# Minibinder mutations against a YpoC-like domain-containing protein

The target is a YpoC-like domain-containing protein from Bacillaceae.

Target sequence: MDITVPRELKHPLFFPDVNLKGIGREGEGIFFFPELLYYTEHSGLAPWLNSENEIPKLADKWKRIKDELVSLLKKRNIDIGLQMLKGIEIYFTLLFWSNEKPVQLFEWEKEVKLLDCKPINLVERLGFIVAKYHTYPAFIQLSELFTEQQKHYARKITIEKYKQK

Starting binder: MADISFEELEEIFVEQLREQGVEDPEEYEEEFRELADNPQFRKQMKKMAEFGLKHGILDVEDFILMLEMFRDRR

Computed backbone of the complex, before any changes:
Amino acid sequence: MDITVPRELKHPLFFPDVNLKGIGREGEGIFFFPELLYYTEHSGLAPWLNSENEIPKLADKWKRIKDELVSLLKKRNIDIGLQMLKGIEIYFTLLFWSNEKPVQLFEWEKEVKLLDCKPINLVERLGFIVAKYHTYPAFIQLSELFTEQQKHYARKITIEKYKQK
Amino acid sequence: MADISFEELEEIFVEQLREQGVEDPEEYEEEFRELADNPQFRKQMKKMAEFGLKHGILDVEDFILMLEMFRDRR
């Protein structure tokens, strides 16, 4: 399956080549695969609308990536960039899906300002992480954003369940 | 026990600037002091230092990158 990256997902770190060729059915090695299919009308699935079932899976993925990053950081002269990009992908997904929206990478700084369920100072903090993603300080910030996002999501779900009574 | 006060963190930073031979260390020291009243700077520097000391991950360049984050706030 061959797909051109849609405008909503254009970002040089995640899609340096916008012409994706030979994509498998499960999107092996493709960042933001659910959004890629959705924005290009190859699928009608909207997992961000099923956030209560999907968010725990994202948390499990982050736990595994975080453990790997800590191990890599303890090793001298090991580049953490690839694993950081995987972590940043999971964070963007957690952020937008916590707000029942598909990920939008194009001008994401503007898009995240519209989200209600998010950490404080997000644009500044996530901008640093993206700009310096090879670095230990970026890993610390990413870890903090994950913790804060999970707390905001948990609070949001608790409030929503109260309103359903 | 990685419960470091922010003032102890400043002392560690200043010591590392000198030990590593960082060029113009006084400029970084001044910038650190200018940011000392920023609650997010204090929190994030402390978290980075405590985690790094626990796991053996911290370098003076990490402090400098965090300063740059707060310098470029726009």

All structures and binding effects here are computed predictions, not measurements.

## I57R/E68S

Binder loop residue I57 rests against target L73 and Y136, while E68 has no consistent partner. The mutant ranks lower than the starting design and cannot be placed reliably. Arginine may suit this hydrophobic patch poorly, though E68S could contribute.

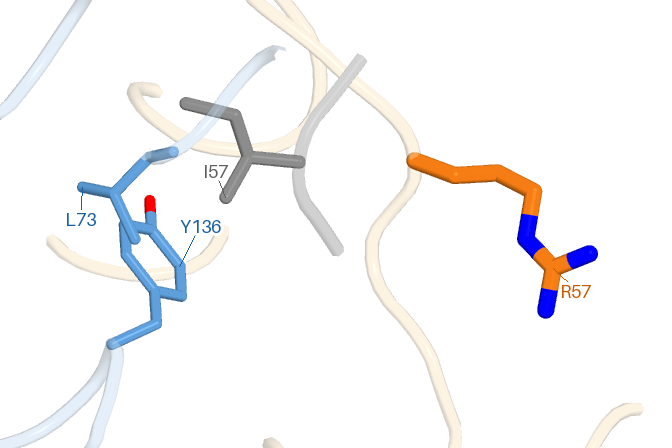
I57R overlaid on the earlier pose near target L73 and Y136, with the old side chain gray, the new one orange and target residues blue. In every panel, a dashed line is a polar contact in that particular model; some don't hold up in repeat predictions, and the text doesn't count them.

## Q44N/I57V/M66F

Binder Q44 grazes target Q141, I57 meets L73 and Y136, and M66 lies against P137. Predicted binding is reduced. With no dependable pose, the mutation responsible is unclear.

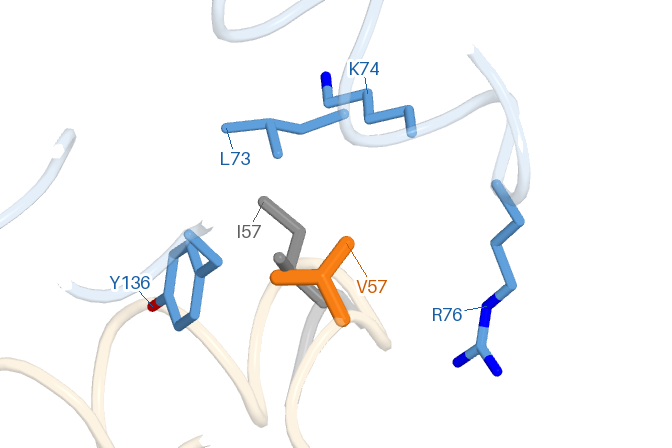
I57V with target L73, K74, R76 and Y136.

## Q44H/G52W

Binder Q44 brushes target Q141, and the G52 backbone hydrogen-bonds to Y136. The pair is predicted to be harmful, leaving the binding mode uncertain. Tryptophan may not fit where glycine lets the third helix approach Y136.

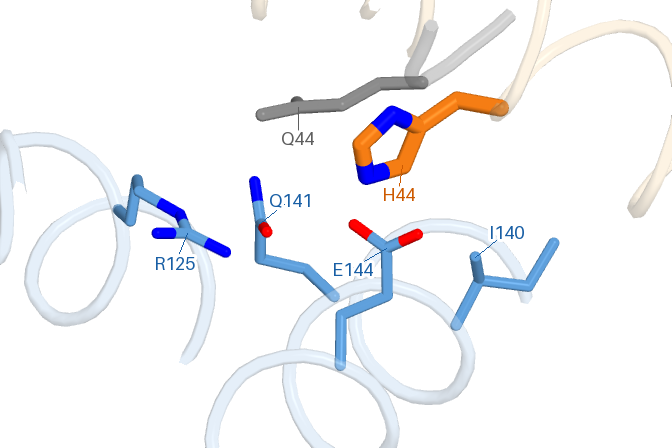
Q44H with target R125, I140, Q141 and E144.

## D62M

Binder D62, in the fourth helix, sits against target Y136 and P137. This mutant ranks lower and lacks a convincing pose. The old contacts do not explain why, but a hydrophobic neighborhood is apparently not enough to favor methionine.

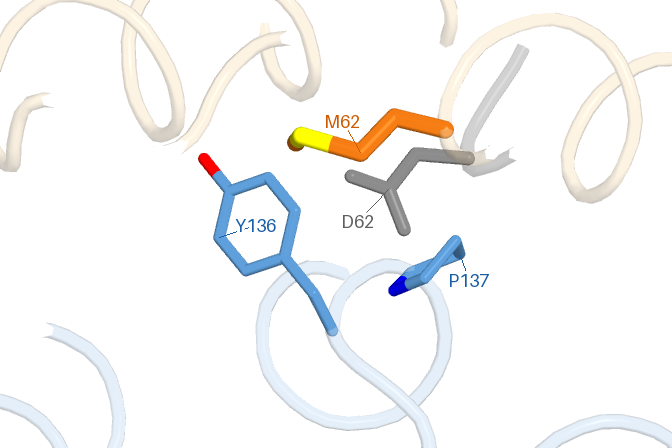
D62M overlaid on the earlier pose beside target Y136 and P137.

## Q44Y/M48W/G52W

Binder Q44 skims target Q141. M48 covers Y136, P137 and I140, and its backbone, like that of G52, hydrogen-bonds to Y136. Predicted binding is reduced, with no reliable placement. The added rings probably crowd this closely fitted surface.

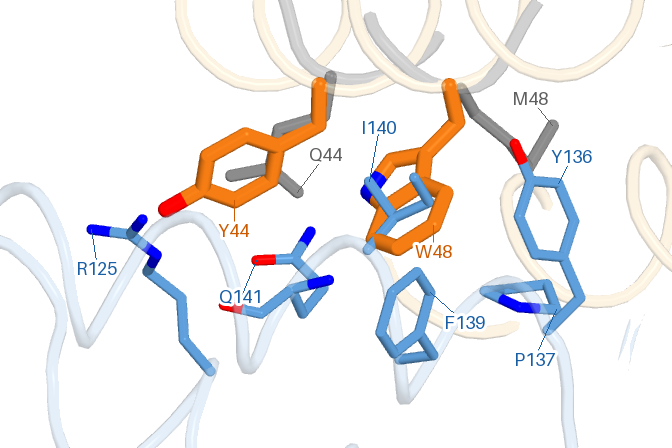
M48W/Q44Y overlaid on the earlier pose near target Y136, P137, I140 and Q141.

## K47Y/E68R/F70L

Binder K47 forms a salt bridge with target E144, whereas E68 and F70 make no lasting contact. The combination is predicted to be harmful, and no clear pose emerges. Losing the charge pair is one possible cause.

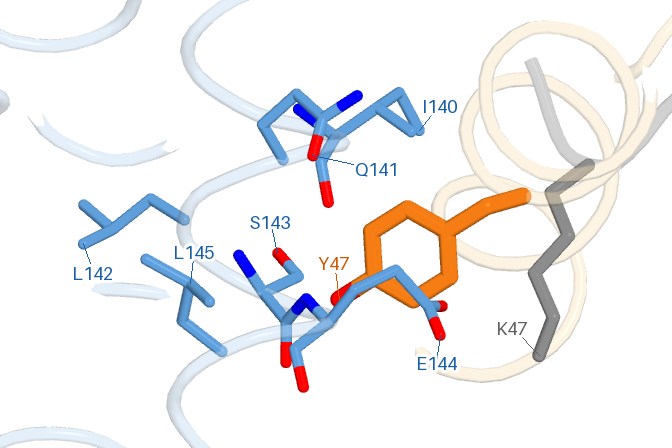
K47Y overlaid on the earlier pose near target I140, Q141 and E144.

## I57F/D62Y

Binder I57 and D62 flank target Y136, also touching L73 and P137 respectively. Predicted binding is essentially unchanged, and the starting design remains the running best.

The pose, however, is different. F57 meets target I23, I30 and F33, while Y62 contacts F33, P34, L37 and L45 and hydrogen-bonds to the L45 backbone. The tie therefore does not show that the original site accepts these rings.

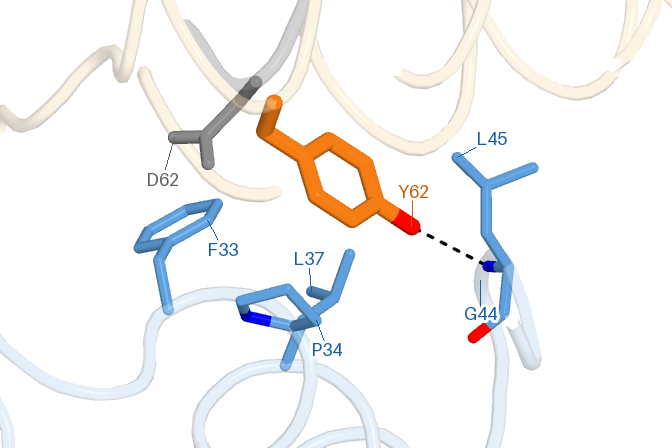
D62Y near target F33, P34, L37 and L45, with the old binder overlaid on the new pose.

## L58Q

Binder loop residue L58 makes only glancing contact with target Y136. The mutant ranks lower, with no trustworthy pose. So slight a contact hardly explains this, and leucine may instead support the binder's own fold.

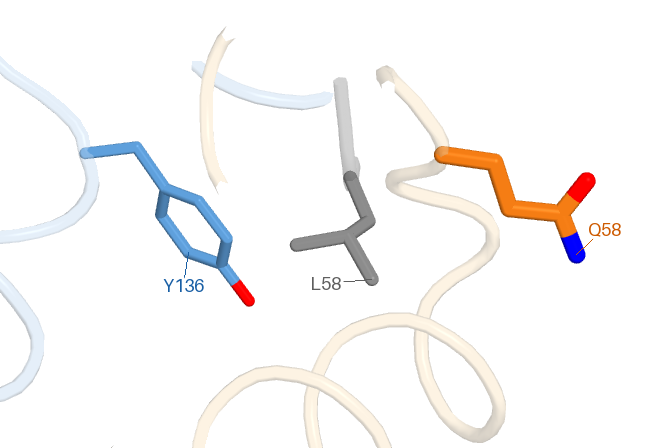
L58Q beside target Y136.

## R73M

Binder R73, at the end of the fourth helix, just reaches target N121. Predicted binding is greatly improved, and R73M becomes the running best.

M73 lies against target N121, E124 and R125, and binder M66 gains contact with I140. Methionine probably fits along the nonpolar stems of these side chains without bringing a positive charge near R125.

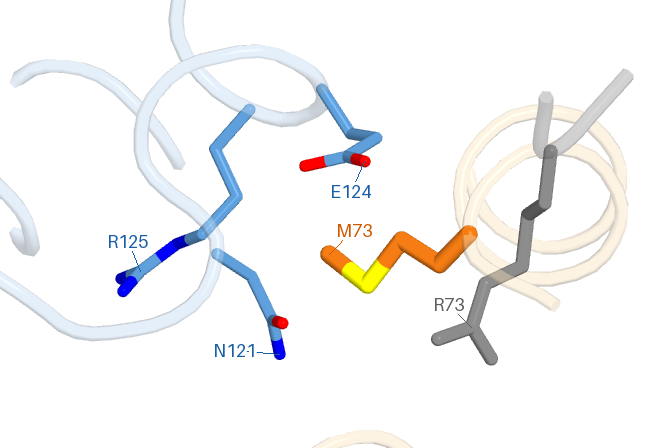
R73M with target N121, E124 and R125.

## M48L/F51Y

Binder M48 covers target Y136, P137 and I140, while F51 sits against V70, Y136 and F139. The mutant ranks lower than the running best.

L48 keeps methionine's partners and backbone hydrogen bond, and Y51 adds I140, so the contacts do not explain the drop. Branching at 48 or a hydroxyl in the hydrophobic patch at 51 may be unfavorable.

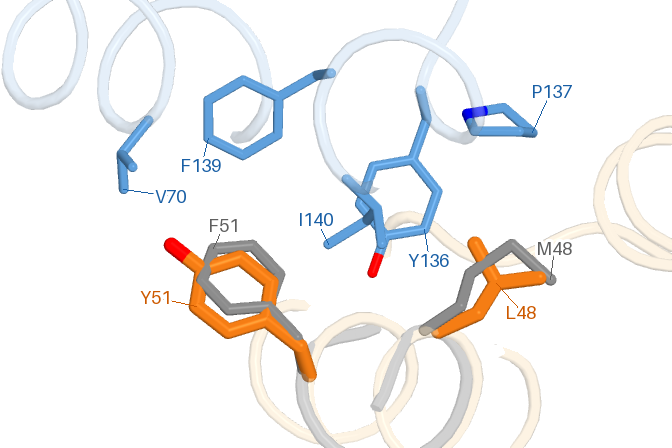
M48L/F51Y with target V70, Y136, P137, F139 and I140.

## K43E/H55F/L65I

Binder K43 forms a salt bridge with target E144, H55 leans on K74, and L65 touches F128, K132, T135 and P137. Together the mutations are predicted to be harmful.

E43 loses the salt bridge, I65 retains only F128 and P137, and F55 adds V70. Putting an acid near target E144 may be costly, especially with nothing replacing the contacts lost at 65.

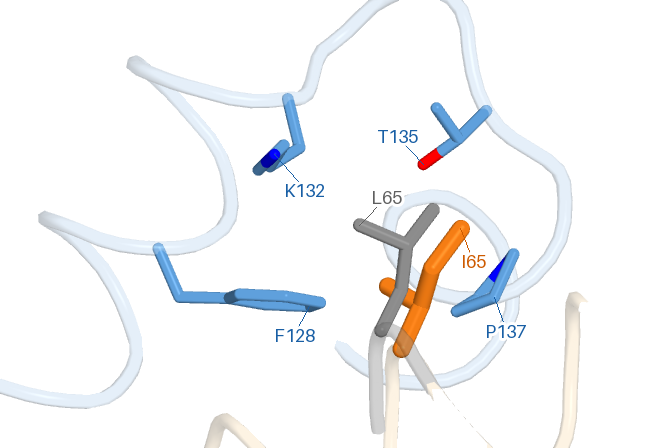
L65I with target F128, K132, T135 and P137.

## M48V/M66S/M69V

Binder M48 and M66 share target P137 and I140, M48 also engages Y136, and M69 meets F128 and Q141. Predicted binding is reduced.

V48 keeps only Y136, S66 grazes P137, and V69 keeps only F128. Binder K43 and Q44 gain contacts, but F51 and I57 lose some, and the G52 hydrogen bond disappears. The shorter side chains likely leave the center underfilled and let the binder shift.

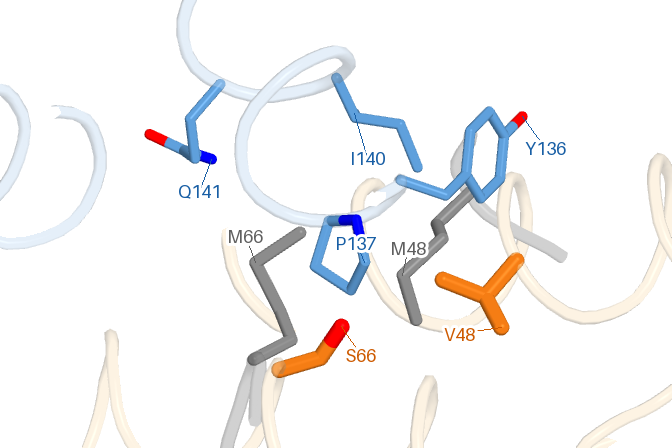
M48V/M66S with target Y136, P137, I140 and Q141.

## M66I

Binder M66 lies across target P137 and I140. This single mutant ranks far lower.

I66 touches only P137. Binder M48 also loses I140, and Q44 loses a hydrogen bond to Q141. Methionine's long, flexible chain seems to fit where a β-branched one cannot, consistent with the lower ranks of the mutants carrying F66 or S66.

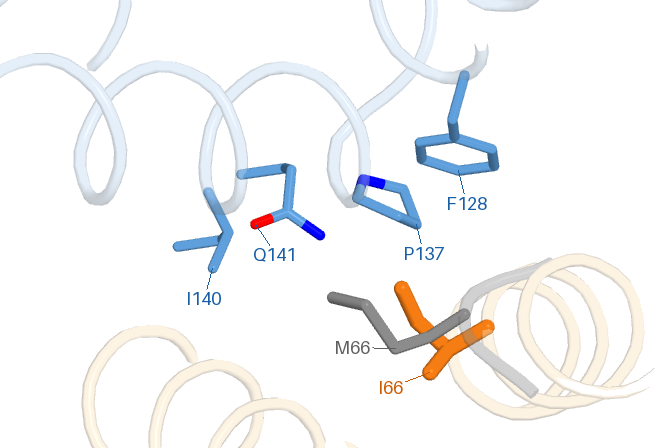
M66I with target F128, P137, I140 and Q141.

## K43R/Q44V

In the running best, binder K43 pairs with target E144 and Q44 hydrogen-bonds to Q141. The mutations are predicted to be helpful and are carried forward alongside R73M.

R43 only brushes E144, V44 lightly touches I140, Q141 and E144, and binder M69 picks up R125. These contacts offer no clear explanation, although a compact valine may let the helices settle better.

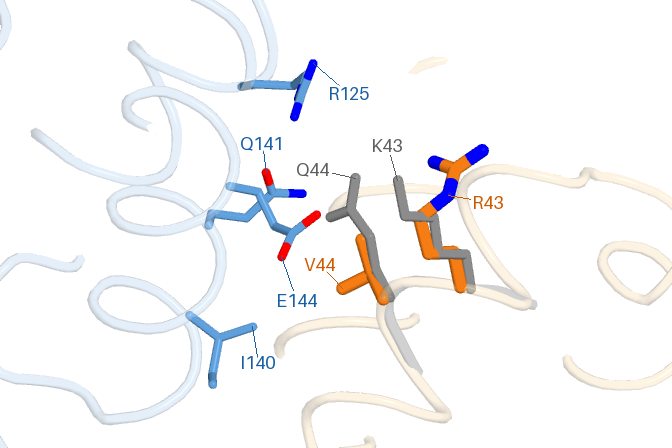
K43R/Q44V with target R125, I140, Q141 and E144.

## H55N/L65E

Binder H55 rests on target K74, and L65 spans F128, K132, T135 and P137. The pair is predicted to be harmless but brings no clear gain, so it is not kept.

N55 still meets K74. E65 gives up T135 and P137 but keeps F128 and forms a salt bridge with K132, which may offset the lost packing.

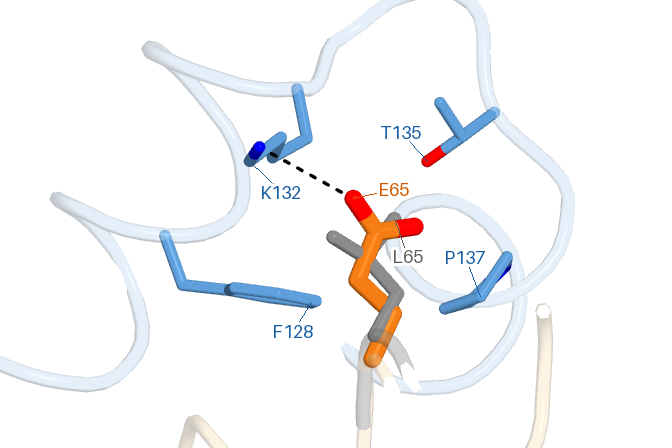
L65E with target F128, K132, T135 and P137.

## Q40E/M69F/F70Y

Binder Q40 skims target I120 and N121, M69 contacts R125, F128 and Q141, and F70 grazes Q141. This mutant ranks higher and becomes the running best.

E40 hydrogen-bonds to N121 and forms a salt bridge with R125. F69 lies against E124, R125 and F128, and Y70 hydrogen-bonds to Q141. Binder H55 gains V70, while K47 loses its salt bridge with E144. The new polar pairings and aromatic packing may all help, but none is tested alone.

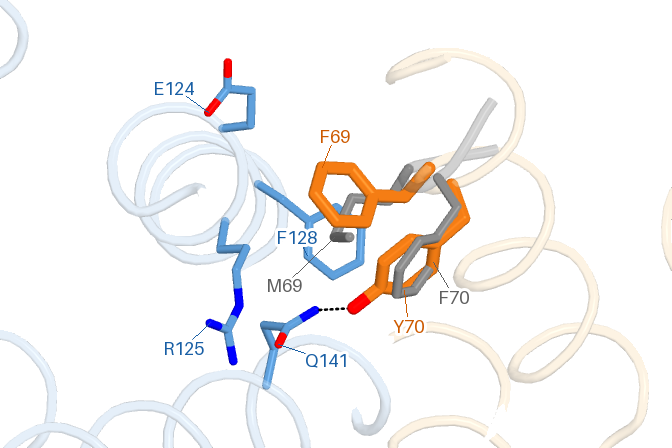
M69F/F70Y with target E124, R125, F128 and Q141.

## Final design

The best design overall carries Q40E/K43R/Q44V/M69F/F70Y/R73M. It ranks far higher than the start, and its interface is modeled with confidence. Here binder R43 forms salt bridges with target E144 and E148, though it also sits near the like-charged R125.

Final binder: MADISFEELEEIFVEQLREQGVEDPEEYEEEFRELADNPEFRRVMKKMAEFGLKHGILDVEDFILMLEFYRDMR

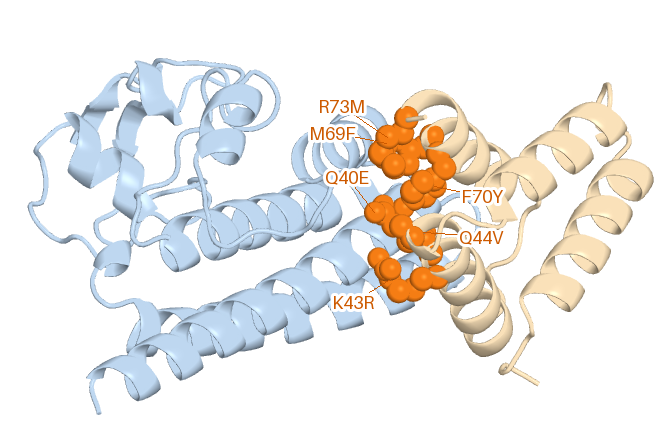
The final complex, with the target pale blue, the binder pale orange and side chains that differ from the start as orange spheres.

## What the predictions favor

The center of the site, around target Y136, P137 and I140, favors flexible methionines at binder 48 and 66. F51 and I57 extend this hydrophobic contact to target V70, F139 and L73, while G52 allows a close backbone approach to Y136. Binder D62 and L58 are also best retained.

Around target N121, E124, R125 and F128, the predictions favor nonpolar packing from binder M73, the clearest single gain, and from F69. At the rim they favor complementary polar groups: E40 for target R125, Y70 for Q141, and a positive residue at 43 for E144 and E148. Apart from M73, these choices, like valine at 44, are supported only in combination. Binder 55 and 65 allow some variation, with N55/E65 tolerated together.

The clearest mutation to avoid is M66I. Combinations that shrink the central methionines, put tryptophan at 52 or remove the positive charge at 43 or 47 are also disfavored.